The target is an RNA polymerase sigma-70 factor, ECF subfamily, from Nocardiopsis.

Target sequence: MRRGTAGDAYSGQRDFNALFEEHYDAVHRYARRRVGPDHADDVASEAFVVAWRRAERMPPGRELPWLYACARRITLAHLRRDQRQDLIAESLSRRPGAAVHADDADRVVERAGALAALARLTEQERELVMLVTWEGLDCRQAARVVGCTHVTARARLHRARKRLNAHMNESTPDHAPKEAAWTT

Starting antibody Fv, with heavy (HC) and light (LC) chains each numbered sequentially: VH: QITLKESGPTLVKPTQTLTLTCSFSGFSLSTSKSMDGWIRQPPGKALEWLALILGKLSLLHTTSLKTRLTISKDTSKNQVVLTMTNMDPVDTATYYCARESKGEEGYGNGLGIWGQGTTVTVSS VL: ELVLTQPPSVSAAPGQKVTISCSGSSSDLEDNEVSWYQQLPGTAPKLLIYDNDKRASGIPDRFSGSKSGTSATLGITGLQTGDEADYYCGTWDDDTAQPVFGGGTELTVL

Folding the sequences together gives this model.
Amino acid sequence: MRRGTAGDAYSGQRDFNALFEEHYDAVHRYARRRVGPDHADDVASEAFVVAWRRAERMPPGRELPWLYACARRITLAHLRRDQRQDLIAESLSRRPGAAVHADDADRVVERAGALAALARLTEQERELVMLVTWEGLDCRQAARVVGCTHVTARARLHRARKRLNAHMNESTPDHAPKEAAWTT
Amino acid sequence: QITLKESGPTLVKPTQTLTLTCSFSGFSLSTSKSMDGWIRQPPGKALEWLALILGKLSLLHTTSLKTRLTISKDTSKNQVVLTMTNMDPVDTATYYCARESKGEEGYGNGLGIWGQGTTVTVSS
Amino acid sequence: ELVLTQPPSVSAAPGQKVTISCSGSSSDLEDNEVSWYQQLPGTAPKLLIYDNDKRASGIPDRFSGSKSGTSATLGITGLQTGDEADYYCGTWDDDTAQPVFGGGTELTVL
């Protein structure tokens, strides 16, 4: 965990109200995707309280990844308090999208296989994939959220994508695998 | 100079709702540079935080108290209001409002400004 | 999550020196700033020390603070009978985004 430098008091250049208005919805969506609607408001609010307390540590130009890192710590604390072994995998299983159209059967199987494959990743692997795919971060930004080097994040993301593709092929062996969105 | 003053009932019956008001002087709540909150202290016991508010954000106690608490601002009256439902004799305490502000208006990471407190007794 | 532990009481004679410890149950204390509060009998708490070692306005320099690892210390030199009070440490738990107070230490000046 990094500390800000002593004496670097906030000036008008990073107005907290402007930060809140600009980023709240993104942080709330991040939270909702991981802890579901029942906890999302709390996680988002708590992340912005941390941001206010530690504003001098917030890197200029990288505010949103930094806010996601705050929200990630709070998300993991919620998981520990609830003693759930895999809250994020459980949240993924609650997604709407069991398409019920008969001609969507292959898509339902692919989507179910992708969610099951995502749930089998380690927590850091899963977070990196979600950050890049759902939050739209590049790998360097995702590395900052997870707290590892860019090189480490690239290696982990590469391996996670390979595991996802292998798990999806394992789940649908009779279908020609489409290149998944995870391979970029 | 910023000052805080708590007001509200001093005696409440079990199951009733407590409403406490923190009135601010010397600062306008419409400009959010500080975090304001409520702390209580049962007789002879330690301090316990209850709720904080920062701008539009509220942060409530994360345990069984969370479902009983609401914190809000009334900027037209320059007040922060705490509501606590279903009062019980164990909630008998002195209730304080306090402010943490950064930089020019106060101290760094600490509750630099406290009200004098208001004692609330919950008895049957 | 984070629990701050203080001794329940300490005592010393007038003119002496006393220290009051505050131990954190997790690494969050290493990364977070500690504050100290004095609560004289029948009064509201008053901020003494913020950001580990900085004195609040109007606090004499015989009050000092420090932090090392998961432990913080309030030091009081030249004890006076008016220093009899309860002393609380406080910090922030980043994981739950809330303040945490220690259980308090009663200082008696004998």
């Amino acid at each position: 965990m990094r500390r800000g430098t002593a004496g670097d008091a906030y000036s008008g250049q990073r107005d907290f109200n402007a930060l809140f208005e600009e980023h709240y919805d993104a942080v709330h969506r991040y939270a909702r995707r991981r802890v579901g609607p029942d906890h999302a408001d709390d996680v988002a609010s708590e992340a912005f309280v941390v941001a206010w307390r530690r504003a001098e540590r917030m890197p200029p130009g990288r505010e949103l990844p930094w806010l996601y890192a705050c929200a990630r710590r709070i998300t993991l604390a919620h998981l520990r308090r609830d003693q759930r072994q895999d809250l994020i995998a459980e949240s993924l299983s609650r997604r709407p999208g069991a398409a019920v159209h008969a001609d969507d059967a292959d898509r339902v199987v692919e989507r179910a296989g992708a969610l099951a494959a995502l749930a089998r990743l380690t927590e850091q692997e899963r977070e990196l994939v979600m950050l890049v795919t759902w939050e739209g971060l590049d790998c360097r930004q995702a590395a900052r959220v997870v707290g590892c080097t860019h090189v480490t994040a690239r290696a982990r993301l590469h391996r996670a994508r390979k595991r996802l593709n292998a798990h999806m092929n394992e789940s649908t062996p009779d279908h020609a695998p489409k290149e998944a969105a995870w391979t970029t | 100079q910023i000052t805080l003053k708590e007001s509200g009932p001093t005696l409440v019956k079990p199951t009733q709702t407590l409403t406490l008001t923190c009135s601010f002087s010397g600062f306008s709540l419409s400009t959010s540079k500080s975090m304001d909150g409520w702390i209580r202290q049962p007789p002879g016991k330690a301090l316990e935080w209850l709720a904080l508010i920062l701008g539009k954000l509220s942060l409530l106690h994360t345990t069984s108290l969370k479902t009983r608490l609401t914190i809000s601002k009334d900027t037209s009256k320059n007040q922060v209001v705490l509501t606590m439902t279903n009062m019980d004799p164990v909630d008998t305490a002195t209730y304080y409002c306090a402010r943490e502000s950064k930089g020019e208006e106060g101290y760094g990471n600490g509750l630099g400004i406290w009200g004098q407190g208001t004692t609330v007794t919950v008895s049957s | 999550e984070l629990v701050l532990t203080q001794p329940p009481s300490v005592s010393a004679a007038p003119g002496q020196k006393v220290t009051i410890s505050c131990s954190g149950s997790s690494s969050d204390l290493e990364d977070n700033e500690v504050s100290w509060y004095q609560q004289l009998p029948g009064t509201a708490p008053k901020l003494l020390i913020y950001d580990n070692d900085k004195r609040a306005s109007g606090i004499p320099d015989r009050f000092s603070g420090s932090k090392s690892g998961t432990s913080a210390t309030l030091g009081i030199t030249g004890l006076q009978t008016g220093d009899e009070a309860d002393y609380y440490c406080g910090t922030w738990d980043d994981d739950t985004a809330q303040p945490v107070f220690g259980g308090g230490t009663e200082l008696t000046v004998l």

All structures and binding effects here are computed predictions, not experimental measurements.

## Trial 1: LC 28

Does LC Asp28→Leu, which removes a salt bridge to target Arg73, favour binding or disfavour it?

Neither, the prediction suggests, so the starting design stays. Leucine finds no lasting partner, while HC Lys33 and HC Lys102 gain contacts that may offset the loss.

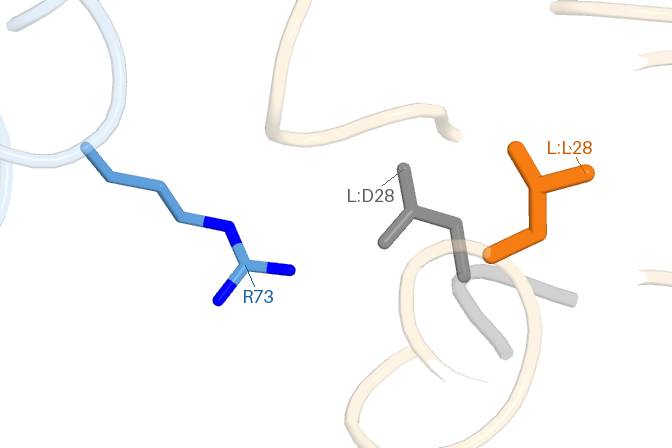
LC Asp28→Leu near target Arg73, with the old side chain gray, the new one orange and target residues blue. Throughout, dashed lines are the polar contacts of just the one model drawn; the description keeps to bonds found in a majority of the models.

## Trial 2: HC 33 and LC 94

HC Lys33 grazes target Trp52, and LC Asp94 forms salt bridges with target Arg54 and Arg73. Is HC Lys33→His/LC Asp94→Glu good or bad news for binding?

Neither, as modelled, and the pair is dropped. Histidine rests against target Asn17, and glutamate pairs with Arg73 alone. Retaining the negative charge may be enough here.

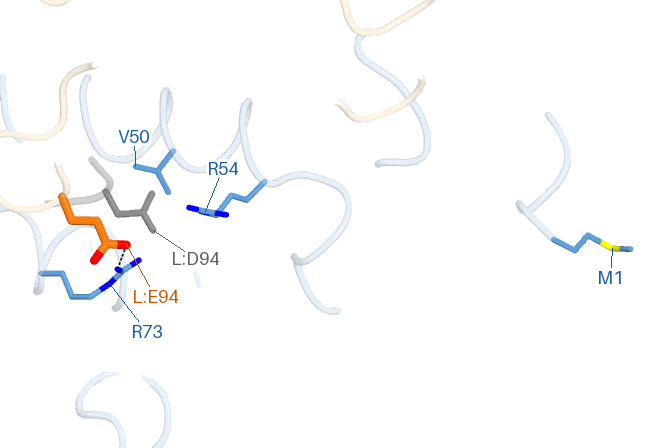
LC Asp94→Glu with target Val50, Arg54 and Arg73.

## Trial 3: HC 57 and 58

HC Leu57 lies against target Phe16, Phe20, Ser45 and Phe48, while HC Ser58 skims Ser45. Is the binder weaker or stronger with HC Leu57→Ile/HC Ser58→Asp?

Predicted binding is about the same, so neither mutation is kept. Isoleucine trades target Phe16 for Val49, probably preserving the hydrophobic fit, and aspartate stays peripheral.

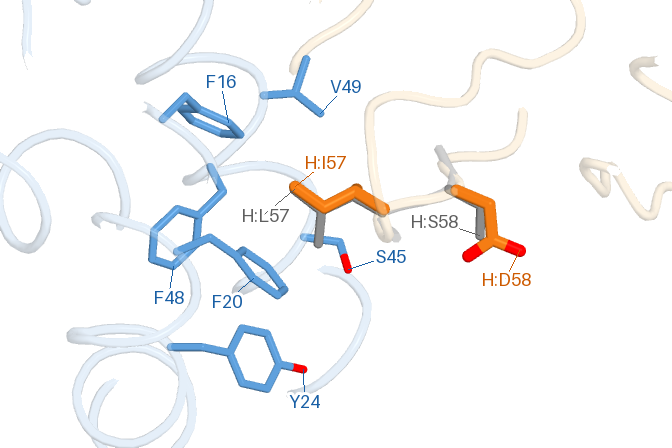
HC Leu57→Ile/HC Ser58→Asp with target Phe16, Phe20, Ser45, Phe48 and Val49.

## Trial 4: LC 31 and 95

The backbone of LC Asp31 hydrogen-bonds to target Arg54, and LC Asp95 pairs with target Arg73 and Arg80. Were the binder to carry LC Asp31→Gly/LC Asp95→Thr, how would it fare?

It is predicted to match the best design so far, which stays. The glycine backbone bonds to target Arg57 and threonine meets target Ala77, so the two lost salt bridges seem replaceable.

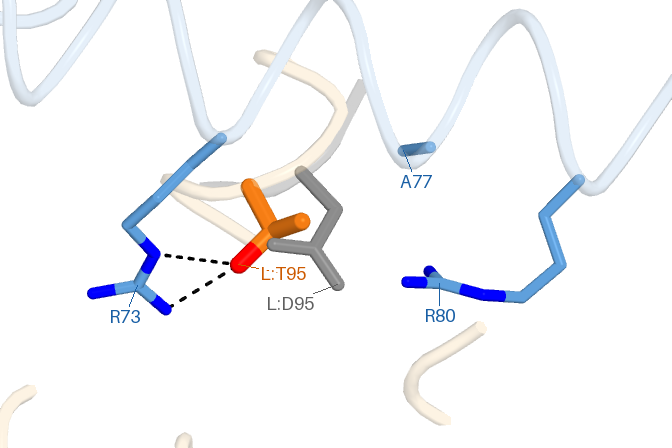
LC Asp95→Thr with target Arg73, Ala77 and Arg80.

## Trial 5: HC 35 and 100

HC Met35 and HC Glu100 both touch target Trp52, and the glutamate also bridges to target Arg53. Does HC Met35→Glu/HC Glu100→Ala favour binding or disfavour it?

It disfavours predicted binding and is set aside. The new glutamate touches and hydrogen-bonds to Trp52, but alanine makes no stable contact. Burying a charge, losing the salt bridge, or both could be responsible.

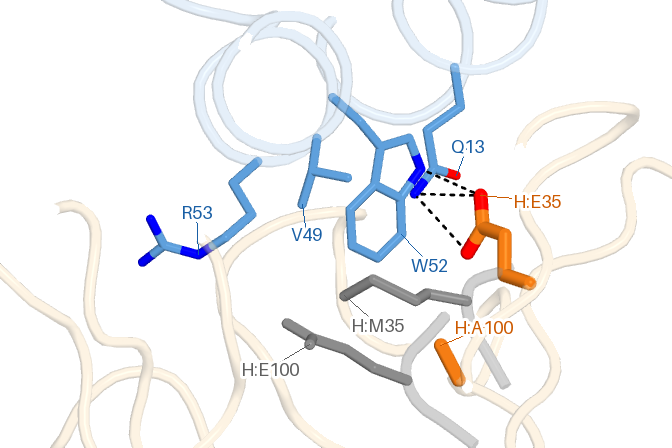
HC Met35→Glu/HC Glu100→Ala with target Val49, Trp52 and Arg53.

## Trial 6: LC 31

LC Asp31 holds target Arg54 through a backbone hydrogen bond. Is LC Asp31→Ser good or bad news?

Neither, according to the prediction, and the start remains in place. Serine keeps the same bond, which presumably does not need an acidic side chain.

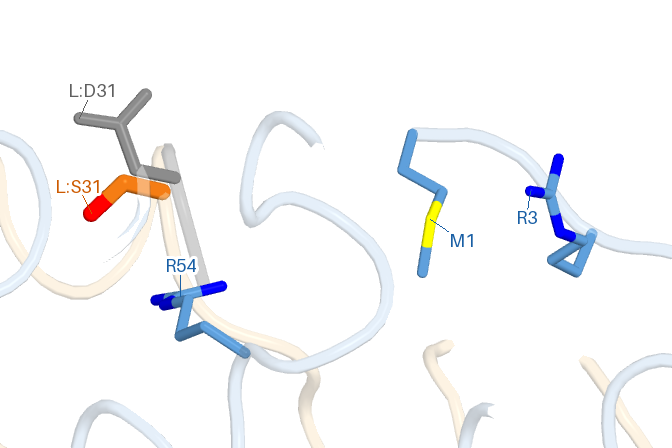
LC Asp31→Ser with target Met1, Arg3 and Arg54.

## Trial 7: HC 57

HC Leu57 nestles among target Phe16, Phe20, Ser45 and Phe48. Weaker or stronger: the binder with HC Leu57→Trp?

Neither, as computed, so leucine stays. Tryptophan touches the same residues, but HC Leu54 loses target Phe16 and HC Leu59 loses target Val49. The larger ring may fit at its neighbours' expense.

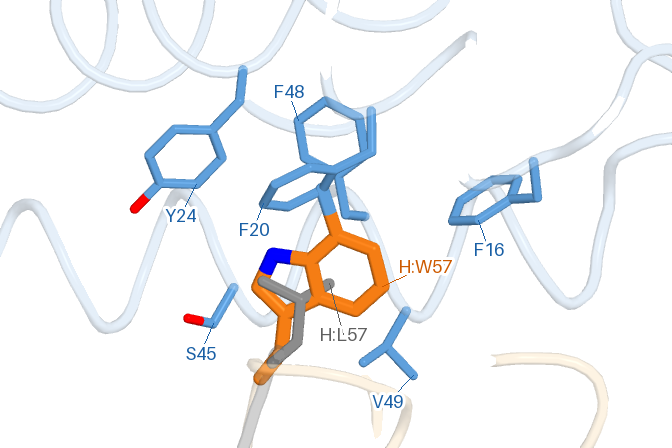
HC Leu57→Trp with target Phe16, Phe20, Ser45 and Phe48.

## Trial 8: LC 33 and 94

LC Glu33 forms a salt bridge with target Arg57, as LC Asp94 does with target Arg54 and Arg73. How would the binder fare with LC Glu33→Gln/LC Asp94→Glu?

It is expected to be on par with the best design so far and is not adopted. Glutamine only brushes Arg57, while the new glutamate lies along Arg54 and pairs with it. This basic patch apparently tolerates some loss of charge pairing.

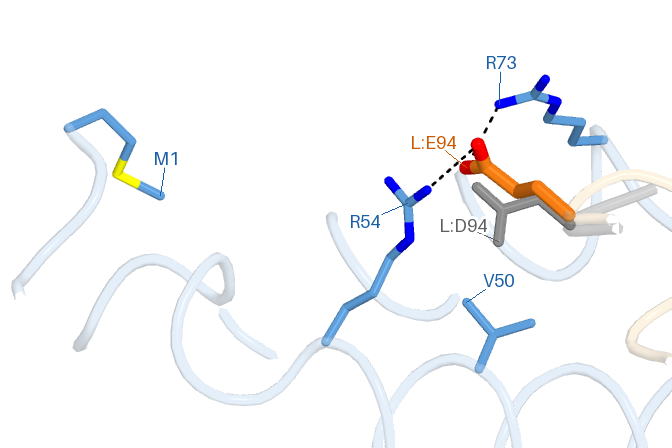
LC Asp94→Glu beside target Val50, Arg54 and Arg73.

## Trial 9: LC 31

Does LC Asp31→Met, at the residue whose backbone bonds to target Arg54, help binding or hinder it?

Neither, in the prediction, and aspartate stays. Methionine has no persistent contact with the target, suggesting that even the backbone bond is dispensable.

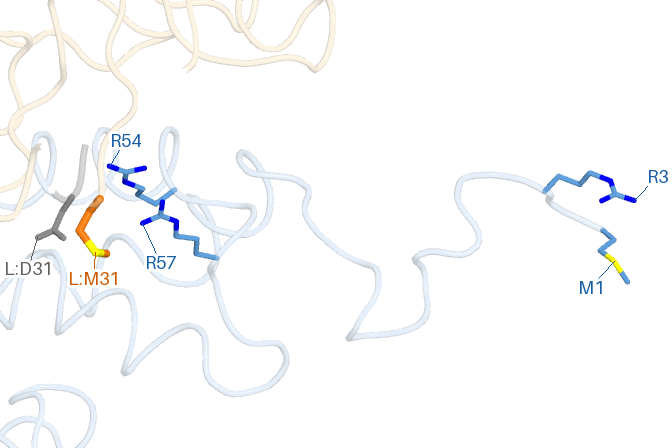
LC Asp31→Met with target Arg54 and Arg57.

## Trial 10: LC 92

LC Trp92 sits against target Val49 and Arg53. Is LC Trp92→Phe good or bad news?

It is good news for predicted binding, and this becomes the best design so far. Phenylalanine keeps both partners, and HC Leu54 gains target Val49, though that also happens in neutral trials. The contacts do not explain the gain, but a smaller side chain may fit more comfortably.

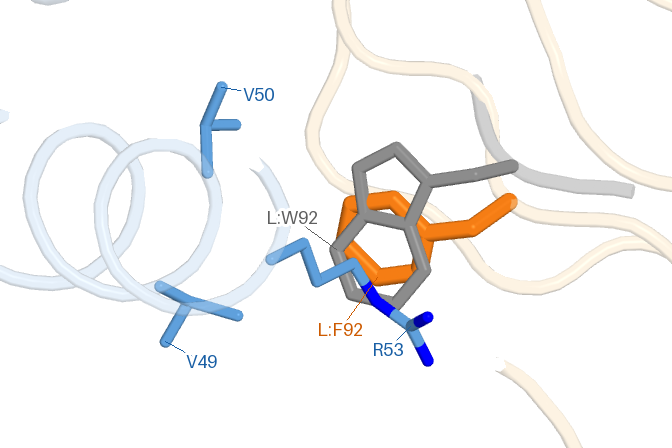
LC Trp92→Phe with target Val49, Val50 and Arg53.

## Trial 11: HC 102 and LC 94

HC Lys102 now lies against target Trp52 and Arg53, bonds to the Arg53 backbone and pairs with target Glu56. LC Asp94 touches target Val50 and pairs with target Arg54. Is binding weaker or stronger with HC Lys102→Pro/LC Asp94→Glu?

Weaker, as modelled, so the pair is dropped. Proline keeps Trp52 and makes a backbone bond to target Gln13, but loses Arg53 and Glu56. Glutamate retains both of aspartate's partners. Losing the lysine is the likelier cause, although neither mutation is tested alone.

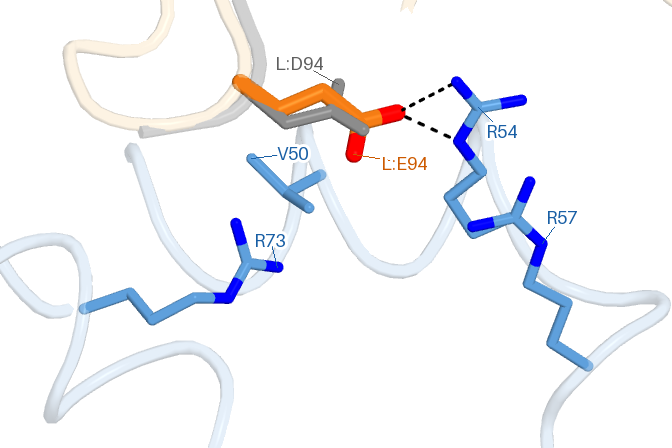
LC Asp94→Glu with target Val50, Arg54, Arg57 and Arg73.

## Trial 12: HC 54 and LC 92

HC Leu54 contacts target Phe16, Val49 and Trp52, and LC Phe92 contacts target Val49 and Arg53. Were the binder to carry HC Leu54→Tyr/LC Phe92→Gln, how would it fare?

It is predicted to equal the best design so far, without replacing it. Both positions lose Val49 and keep their other partners, while glutamine adds a hydrogen bond to Arg53. Polar bonding may compensate for the lost packing.

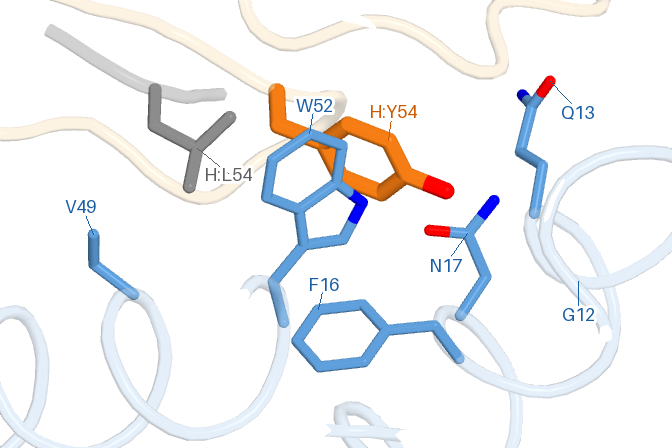
HC Leu54→Tyr with target Phe16, Val49 and Trp52.

## Trial 13: HC 59

HC Leu59 covers target Ser45, Glu46 and Val49. Does HC Leu59→Ile favour binding or disfavour it?

Neither, the computation suggests, and leucine stays. Isoleucine gives up Ser45 but holds the others, so a similar hydrophobic side chain seems sufficient.

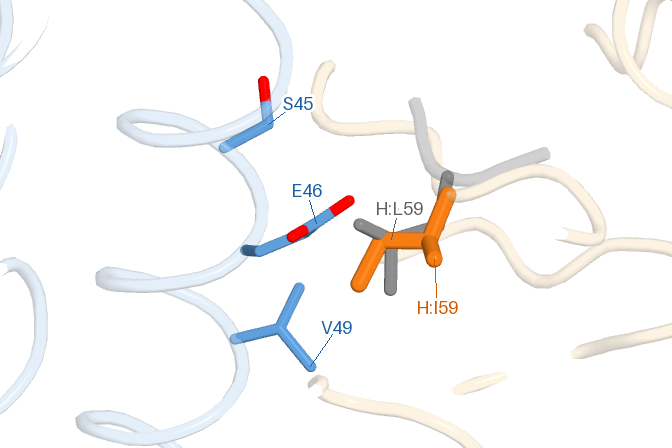
HC Leu59→Ile with target Ser45, Glu46 and Val49.

## Trial 14: HC 35

HC Met35 presses against target Val49 and Trp52. Is HC Met35→Glu on its own good or bad news?

Very bad news: predicted binding is far worse, and methionine stays. Glutamate keeps Trp52 and gains a salt bridge to target Arg53, but loses Val49, while HC Lys102 loses its bridge to target Glu56. Stripping water from a carboxylate in this nonpolar spot probably costs more than the new bridge repays, which also fits trial 5.

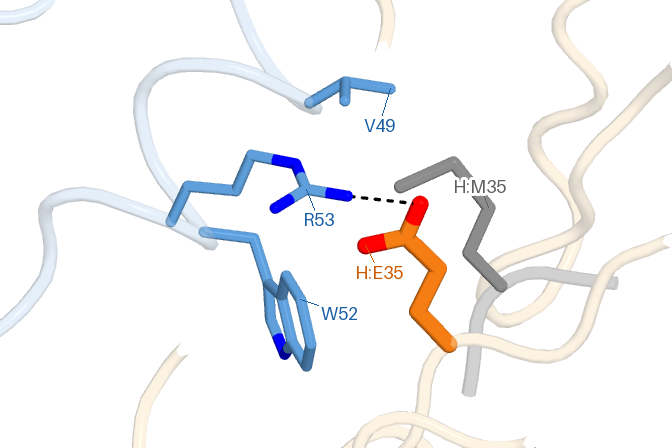
HC Met35→Glu with target Val49, Trp52 and Arg53.

## Trial 15: HC 100 and LC 99

HC Glu100 touches target Trp52 and pairs with target Arg53, while LC Pro99 has no lasting target contact. Weaker or stronger: the binder with HC Glu100→Ile/LC Pro99→Asp?

Stronger, by prediction, and both mutations join LC Phe92 in the best design so far. Isoleucine rests on Trp52, aspartate takes over the Arg53 salt bridge, and the HC Asn109 backbone gains a bond to Arg53. Dividing packing and charge pairing between two residues may suit this site, but neither mutation can be credited alone.

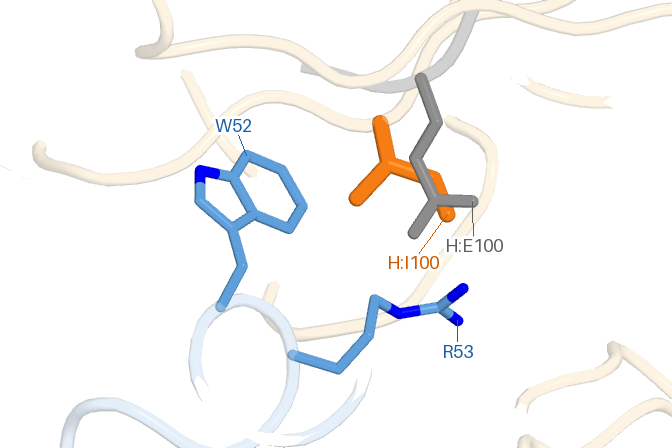
HC Glu100→Ile with target Trp52 and Arg53.

## Trial 16: HC 35 and LC 96

HC Met35 now reaches target Val49, Trp52 and Arg53, while LC Thr96 only grazes target Glu46 and Arg81. How would the binder fare with HC Met35→Leu/LC Thr96→Gly?

It is expected to do about as well as the best design so far, which stays. Leucine touches only Trp52, and glycine skims Arg81. Unlike glutamate, leucine keeps HC 35 nonpolar, which may matter more than reach.

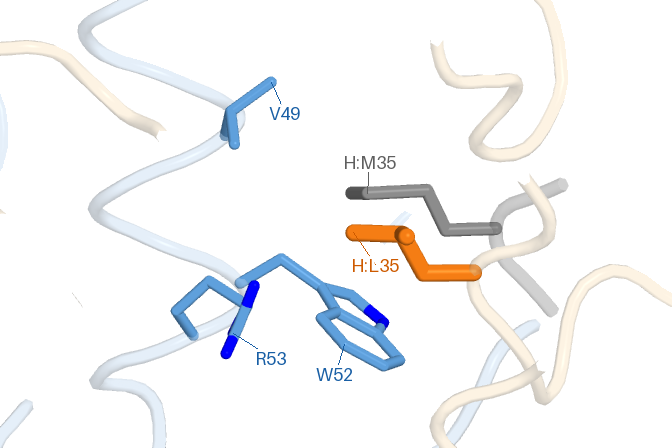
HC Met35→Leu with target Val49, Trp52 and Arg53.

## Trial 17: LC 99

LC Asp99 forms a salt bridge with target Arg53. Does LC Asp99→Lys favour binding or disfavour it?

It disfavours modelled binding, so aspartate stays. Lysine finds no stable partner, and HC Asn109 loses hydrogen bonds to Arg53, although LC Asp94 now pairs with that arginine. Reversing the charge probably unsettles the network around it.

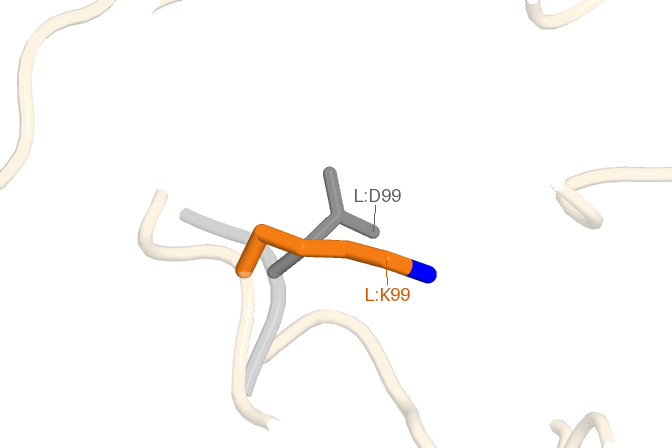
LC Asp99→Lys, with the old binder overlaid on the new pose and no target residue near enough to draw.

## What the target wants

The best design overall carries LC Trp92→Phe/HC Glu100→Ile/LC Pro99→Asp. It is predicted to bind far better than the start, with a confidently modelled interface.

Final sequence: VH: QITLKESGPTLVKPTQTLTLTCSFSGFSLSTSKSMDGWIRQPPGKALEWLALILGKLSLLHTTSLKTRLTISKDTSKNQVVLTMTNMDPVDTATYYCARISKGEEGYGNGLGIWGQGTTVTVSS VL: ELVLTQPPSVSAAPGQKVTISCSGSSSDLEDNEVSWYQQLPGTAPKLLIYDNDKRASGIPDRFSGSKSGTSATLGITGLQTGDEADYYCGTFDDDTAQDVFGGGTELTVL

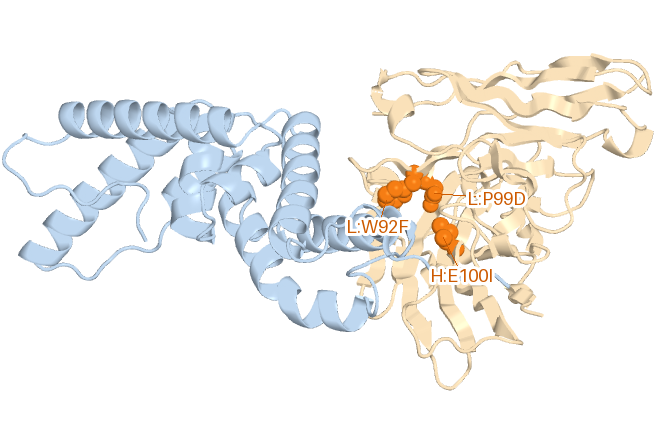
The final complex, with the target pale blue, the binder pale orange and side chains that differ from the start as orange spheres.

The predictions favour a binder centred on the helical target residues Val49, Trp52 and Arg53. That means nonpolar methionine or leucine at HC 35, phenylalanine over tryptophan at LC 92, and isoleucine at HC 100 together with aspartate at LC 99. HC Lys102 and HC Asn109 add packing and hydrogen bonds around target Arg53.

Nearby, HC 54, 57 and 59 cover target Phe16, Phe20, Glu46 and Phe48. Leucines serve well there, and the aromatic and branched alternatives tried bring no predicted gain. Acidic LC 33 and 94 face target Arg54 and Arg57, but these positions tolerate the changes tried, as do LC 28, 31 and 95.

The predictions argue against glutamate at HC 35, even when it makes a salt bridge, against lysine at LC 99 and, less certainly, against proline at HC 102.